# Shaping a nanobody against fucose mutarotase

The nanobody covers a surface of fucose mutarotase (isoform 2) made up of the N-terminal loop, the helix that follows it and a nearby strand. All structures and binding effects described here come from a predictive model, not from experiments.

Target sequence: MVALKGVPALLSPELLYALARMGHGDEIVLADLNFPASSICQCGPMEIRADGLGIPQLLEAVLKLLPLDTYVESPAAVMELVPSDKERGLQTPVWTEYESILRRAGCVRALAKIERFEFYERAKKAFAVVATGC

Starting nanobody: EVQLVESGGGLVQAGGSLRLSCAASGFTSPIDLMTWYRQAPGKEREWVAAIFGEDITVYADSVKGRFTISRDNSKNTVYLQMNSLKPEDTAVYYCNVSVLNRRRRLDSYWGQGTQVTVSS

The predicted pose of the binder on its target:
């Protein structure tokens, strides 16, 4: 059951339409500028534009409407750094921000990390991809 | 040819009511999403109400409880009943219709807009 009270103003009608159509177990991808959203969506997911919005803002707003599945061990995931970036010790402070947002929404589980190729394959099976342009 | 024709705008006193209509024609597939937007002078266009399918409706907080969106599938028409109008509701109101294409993207179509003016 979708609670319609307090719909975050950030959420466009197109994104609300996608969220309302998601079933239990469906996944949604929040994509930054470096993610190949258009190419991935040719394979099946609905492509939604959210230009001008940051992923932390969107994640927080979406979680008010889309409860995390508490029966899966890792209900949220990020794409793992490629090996060359790992070797350079690249930091991802935004992942800390994601974890904070998820924790405030009731997620007690750690953010899973998925290798790039596996992430792309999983994304091709998602219900929708939200392209943020950031 | 796809056409969206808005009607029902006008001048009304604060506290009054108006009913906007948007008649959609030329669509070859079912309409997935119908949305009313508004744009006040000097402001960005904002959505105010949307309807998915037959009866799933969402409203912006600024209009919730005052505005009601509905549709008549036999006429492919969406309505916006606006009650308890305030001067800050003054804007051009636009109908937007979205249809899911075969690549699972929503294709969006806009009407020309109808002016609503709410006087004190």
């Amino acid at each position: 059951m979708v609670a319609l009270k307090g719909v975050p103003a950030l959420l466009s009608p197109e994104l609300l339409y996608a969220l309302a159509r998601m079933g239990h177990g469906d996944e949604i991808v929040l994509a930054d500028l470096n993610f190949p959203a258009s190419s991935i969506c040719q394979c099946g997911p609905m492509e939604i534009r959210a230009d001008g919005l940051g992923i932390p803002q969107l994640l927080e707003a979406v979680l008010k409407l889309l409860p995390l599945d508490t029966y899966v061990e890792s209900p949220a995931a990020v794409m793992e750094l490629v090996p060359s970036d790992k070797e350079r010790g690249l930091q991802t402070p935004v992942w800390t921000e994601y974890e904070s947002i998820l924790r405030r929404a009731g997620c007690v589980r750690a953010l899973a990390k998925i290798e790039r190729f596996e992430f792309y394959e999983r994304a091709k099976k998602a219900f929708a991809v939200v392209a943020t342009g950031c | 040819e796809v056409q969206l024709v808005e009607s029902g705008g006008g001048l009304v006193q604060a506290g009054g009511s108006l009913r906007l209509s948007c008649a959609a024609s030329g669509f070859t597939s079912p309409i997935d999403l119908m949305t009313w937007y508004r744009q006040a002078p000097g402001k960005e266009r904002e959505w105010v109400a949307a309807i998915f399918g037959e009866d799933i409706t969402v409203y912006a907080d600024s209009v919730k409880g005052r505005f009601t969106i509905s549709r008549d599938n036999s006429k492919n028409t969406v309505y916006l009943q606006m009650n308890s109008l305030k001067p800050e509701d003054t804007a051009v109101y636009y109908c937007n219709v979205s249809v899911l294409n075969r690549r699972r993207r929503l294709d969006s179509y806009w009407g020309q807009g109808t002016q609503v003016t709410v006087s004190s």

Numbering runs sequentially along each chain, without an antibody scheme. Every mutation is in the binder, and each variant is compared with the template, the best design so far.

## Variant 1

Problem: What do T35->D in CDR1 and S98->N in CDR3 do?

Solution: They make a far poorer predicted binder, with no reliable placement on the target. In the template, T35 rests against target P13 and S98 grazes target E14. An aspartate may be costly beside a nonpolar ring and another acid, though neither mutation is tested alone.

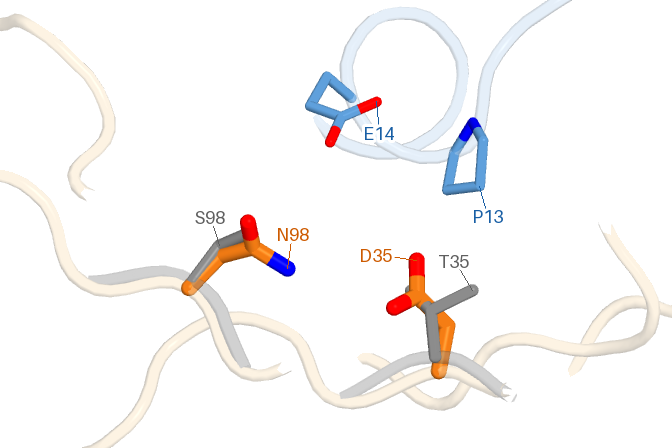
T35->D and S98->N are overlaid on the template's pose near target P13 and E14, with old side chains gray, new ones orange and target residues blue. In every panel, a dashed line is a polar contact in that particular model; the description keeps to bonds found in a majority of the models.

## Variant 2

Problem: How does D32->I in CDR1 fare with N96->R and L106->H in CDR3?

Solution: This is a far poorer predicted binder, and its position is uncertain. D32 hydrogen-bonds to target Y17, L106 lies against target E14 and Y17, and N96 has no consistent partner. Isoleucine cannot supply that hydrogen bond and histidine is more polar than leucine, so either could contribute.

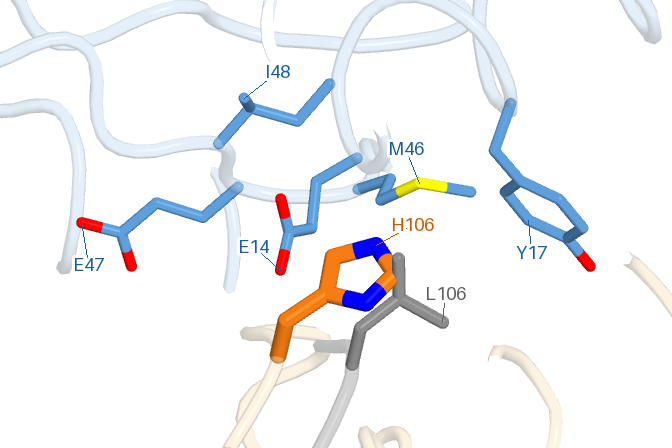
L106->H is shown with target E14, Y17 and M46.

## Variant 3

Problem: What follows from T57->Y in CDR2 and L100->A in CDR3?

Solution: A poorer predicted binder results. Like threonine, Y57 only skims target A3 and L4, while A100 loses leucine's contact with target M46. That lost hydrophobic packing may outweigh new framework contacts with target G6, A9 and P13.

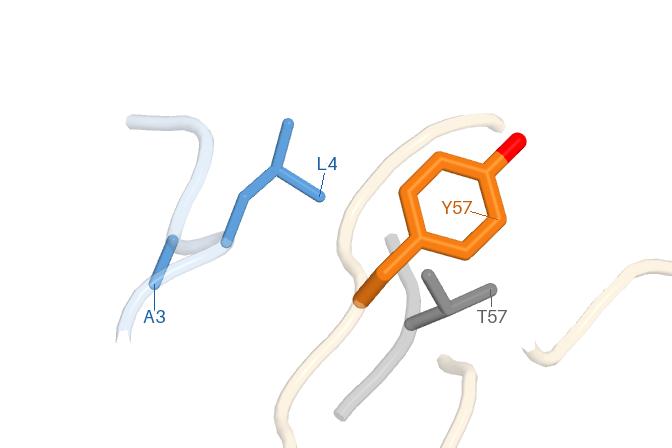
T57->Y appears beside target A3 and L4.

## Variant 4

Problem: How do V99->T and R102->S in CDR3 affect the design?

Solution: It is about as good a predicted binder as before, so the template stays. Neither position consistently meets the target with either side chain, which probably explains the tolerance.

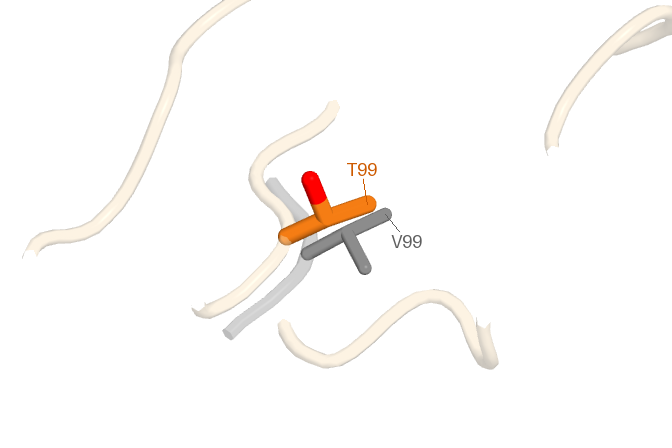
V99->T is shown with no target residue near enough to draw.

## Variant 5

Problem: What happens with L33->V in CDR1 plus N101->T and L106->F in CDR3?

Solution: The variant is a better predicted binder and becomes the template. The smaller V33 keeps target Y17 but gives up P13 and E14. F106 retains leucine's contacts with target E14 and Y17, and position 101 stays unengaged. Elsewhere, binder Y37 reaches target P13, W47 hydrogen-bonds to the target A9 backbone, and S98 hydrogen-bonds to target E14. Less bulk at 33 and a ring at 106 may together seat the helix better.

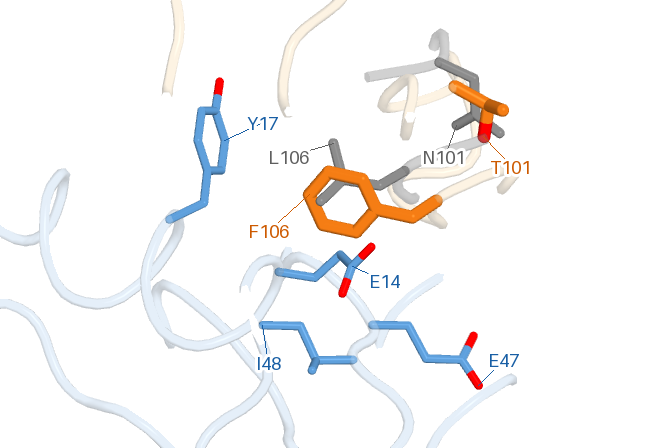
L106->F and N101->T are shown with target E14, Y17, E47 and I48.

## Variant 6

Problem: What is the effect of S98->R and L100->W in CDR3?

Solution: The pair gives a far poorer predicted binder with no dependable binding orientation. In the template, S98 hydrogen-bonds to target E14 and L100 touches target M46. Although arginine complements glutamate's charge, either replacement may be too large.

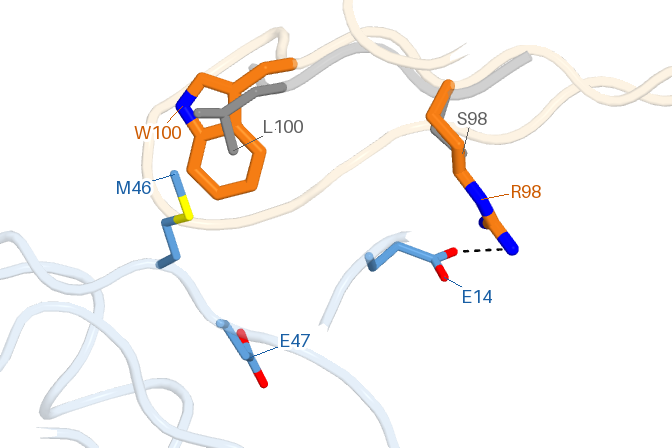
S98->R and L100->W appear with target E14, M46 and E47.

## Variant 7

Problem: How do T57->S and Y59->F in CDR2 fare with R104->Q in CDR3?

Solution: The result is a comparable predicted binder and is not carried forward. S57 brushes target A3 and L4, and F59 gains backbone hydrogen bonds with target G6 and V7, but binder Y37 leaves target P13. Q104 loses target M46 yet preserves arginine's hydrogen bonds to the backbone of target G44 and E47, suggesting that a neutral donor can serve here.

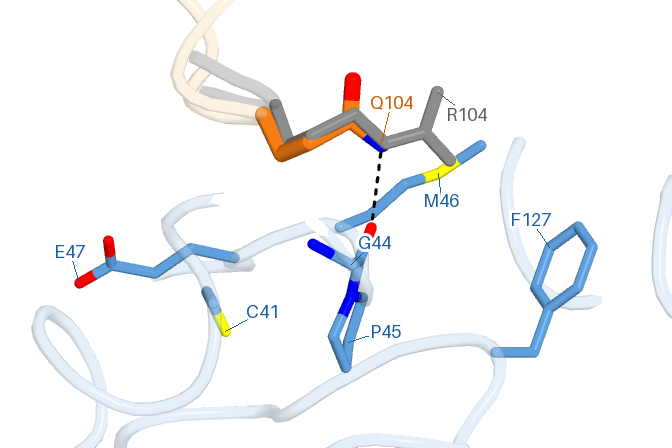
R104->Q is shown among target G44, P45, M46 and E47.

## Variant 8

Problem: What comes of A50->I in CDR2 and L100->Y in CDR3?

Solution: A better predicted binder emerges, and both mutations join the template. Position 50 still meets target P13, and 100 still meets target M46, perhaps filling the space more fully. Binder V33 gains target P13, W47 settles against target A9, and K64 hydrogen-bonds to the target L4 backbone, while R104 loses packing with target P45 and M46. Neither mutation can be credited alone.

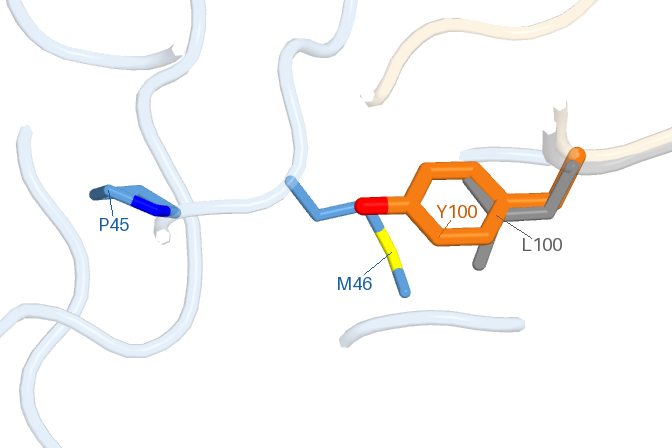
L100->Y appears beside target P45 and M46.

## Variant 9

Problem: How does the design respond to I50->F in CDR2 and S98->H in CDR3?

Solution: It becomes a far poorer predicted binder. F50 keeps target P13 and adds L16, and H98 preserves the hydrogen bond to target E14. However, binder V33 loses target P13, and W47 loses packing with target A9 and L16. The larger side chains may displace their neighbors.

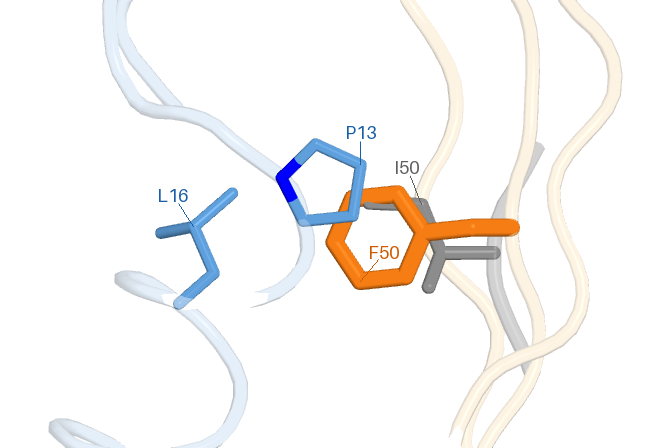
I50->F is shown with target P13 and L16.

## Variant 10

Problem: What do I50->D in CDR2 and F106->N and S108->K in CDR3 produce?

Solution: They produce a far poorer predicted binder that cannot be placed reliably. In the template, I50 covers target P13, F106 spans target E14, Y17 and M46, and S108 grazes target E14. Making two hydrophobic contact residues polar is a plausible cause.

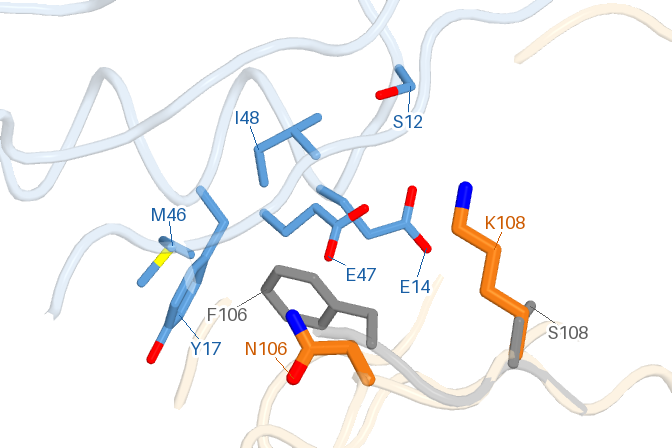
F106->N and S108->K are overlaid on the template's pose near target S12, E14, Y17 and M46.

## Variant 11

Problem: Where do Y100->S and R105->T in CDR3 leave the design?

Solution: They leave it a poorer predicted binder. T105 still touches target E47, as arginine does, but S100 loses tyrosine's contact with target M46. As with alanine in variant 3, a short side chain at 100 seems unable to reach the methionine.

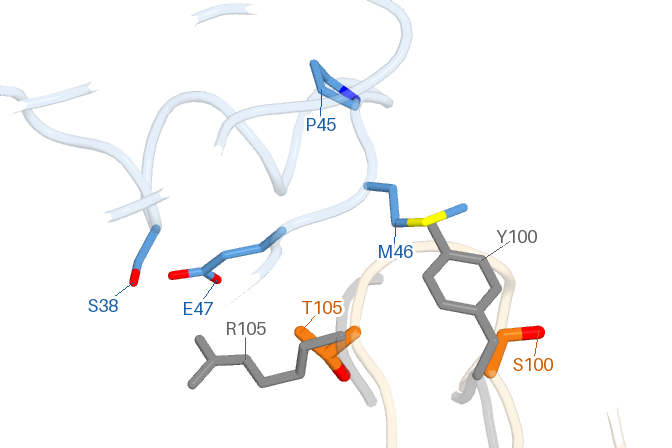
R105->T and Y100->S appear with target S38, P45, M46 and E47.

## Variant 12

Problem: How does F52->W in CDR2 combine with N96->V and F106->S in CDR3?

Solution: The combination is a far poorer predicted binder, lacking a trustworthy pose. Template F52 lies against target L16, Y17 and A20, while N96 only skims target E14. Tryptophan may crowd the helix, and serine probably cannot replace the F106 ring against target E14, Y17 and M46.

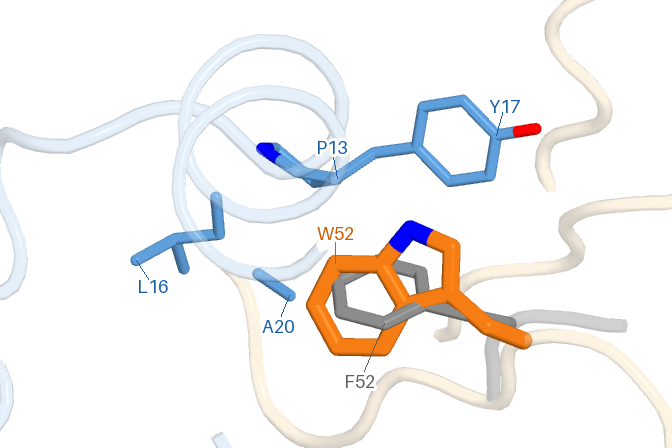
F52->W is overlaid on the template's pose beside target P13, L16, Y17 and A20.

## Variant 13

Problem: What results from D32->L, I56->L and F106->E, one in each CDR?

Solution: The variant is a far poorer predicted binder of uncertain orientation. Leucine cannot reproduce the D32 hydrogen bond to target Y17, and E106 replaces a ring with an acid near target E14, inviting repulsion. I56 only brushes target M1 and V2, so it probably matters less.

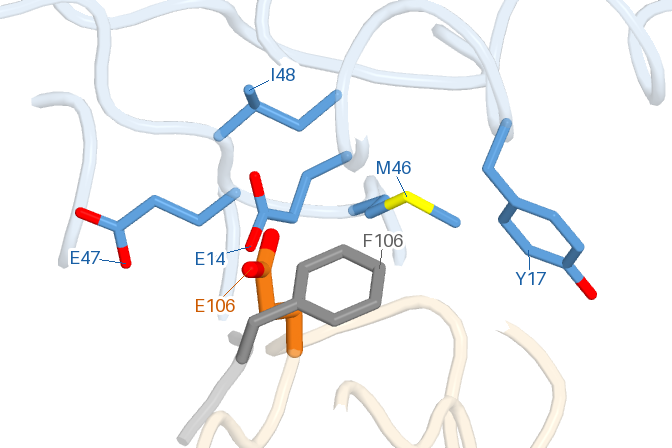
F106->E is shown with target E14, Y17, M46 and E47.

## Variant 14

Problem: What about I56->V in CDR2 with R104->F and R105->Y in CDR3?

Solution: Together they give a poorer predicted binder. F104 keeps the backbone pairing with target E47 but trades the hydrogen bond to target G44 for packing against C41 and Q42. Y105 retains little of arginine's contact with target E47, V56 loses a faint touch on the target's N-terminus, and binder K64 releases target L4. The lost hydrogen bonds may be responsible.

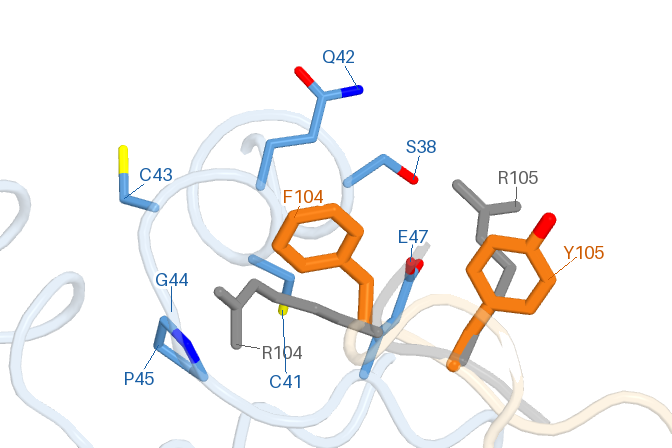
R104->F and R105->Y appear with target C41, Q42, G44 and E47.

## Variant 15

Problem: How do F52->Y in CDR2 and R104->Y in CDR3 perform?

Solution: This design is a poorer predicted binder. Y52 keeps target Y17 and hydrogen-bonds to the target P13 backbone but leaves L16 and A20, while binder V33 loses target P13. Y104 drops the bond to target G44 and leans on C41, Q42 and E47. The new contacts apparently do not repay the losses.

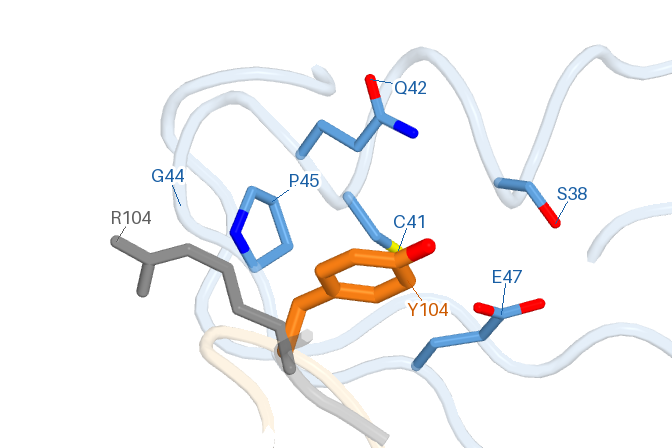
R104->Y is shown near target C41, Q42, G44 and E47.

## Variant 16

Problem: What do S98->L and R104->I in CDR3 yield?

Solution: They yield a poorer predicted binder. L98 touches target P13 and E14 without serine's hydrogen bond, and I104 loses target G44, keeping only the backbone pairing with E47. The contacts of binder V33 with target P13 and binder K64 with target L4 also disappear. Both mutated sites seem to favor a hydrogen-bond donor, provided it fits.

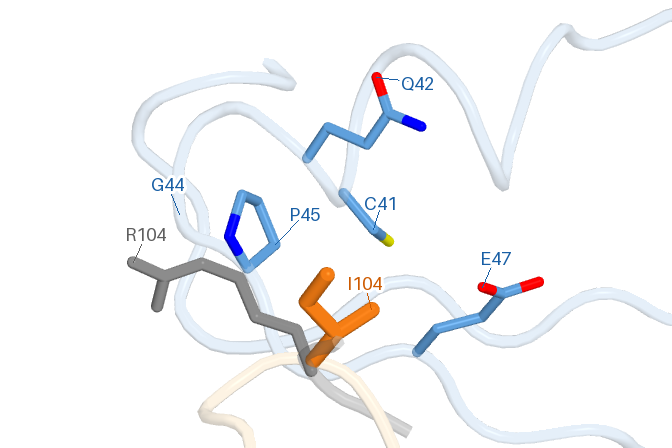
R104->I appears with target G44, P45 and E47.

## Variant 17

Problem: What is the outcome of V33->L in CDR1 and F106->L in CDR3?

Solution: A far poorer predicted binder results. L33 adds target E14 to its contacts, and L106 keeps target E14 and Y17 but loses M46. Binder S98 parts from target E14, and W47 loses packing with target A9. Because T101 remains, this reversal suggests that 33, 106 or both drive the gain in variant 5.

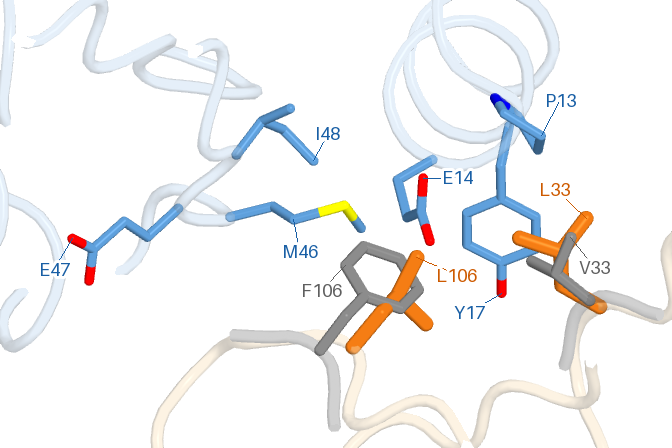
F106->L and V33->L are shown with target P13, E14, Y17 and M46.

## What the target favors

The best design is variant 8, carrying L33->V, A50->I, L100->Y, N101->T and L106->F. It is a far better predicted binder than the start, although its modelled interface is only moderately certain.

Final nanobody: EVQLVESGGGLVQAGGSLRLSCAASGFTSPIDVMTWYRQAPGKEREWVAIIFGEDITVYADSVKGRFTISRDNSKNTVYLQMNSLKPEDTAVYYCNVSVYTRRRRFDSYWGQGTQVTVSS

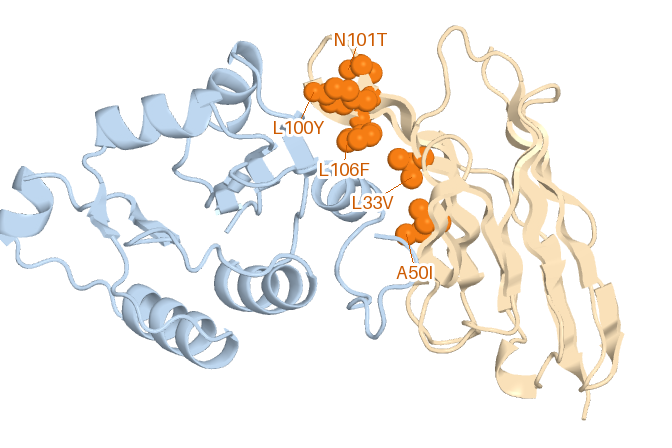
The final complex shows the target in pale blue and the binder in pale orange, with side chains that differ from the start as orange spheres.

The predictions favor closely fitted, largely nonpolar packing on the target helix from P13 to A20, supplied by binder V33, T35, Y37, W47, I50 and F52. They favor a ring at binder 106 spanning target E14, Y17 and M46, and a side chain such as tyrosine at 100 that reaches target M46. Hydrogen bonds complete the fit: binder D32 to target Y17, the small S98 to target E14, and arginine or glutamine at 104 to the target G44 backbone, while the framework holds the target's N-terminal loop.

Since the mutations come in groups, individual effects remain inferences. With that caution, the predictions argue against acids at binder 35, 50 or 106, a small or polar residue at 106, short residues at 100, hydrophobic or aromatic ones at 104, and extra bulk beyond V33, I50, F52 and S98.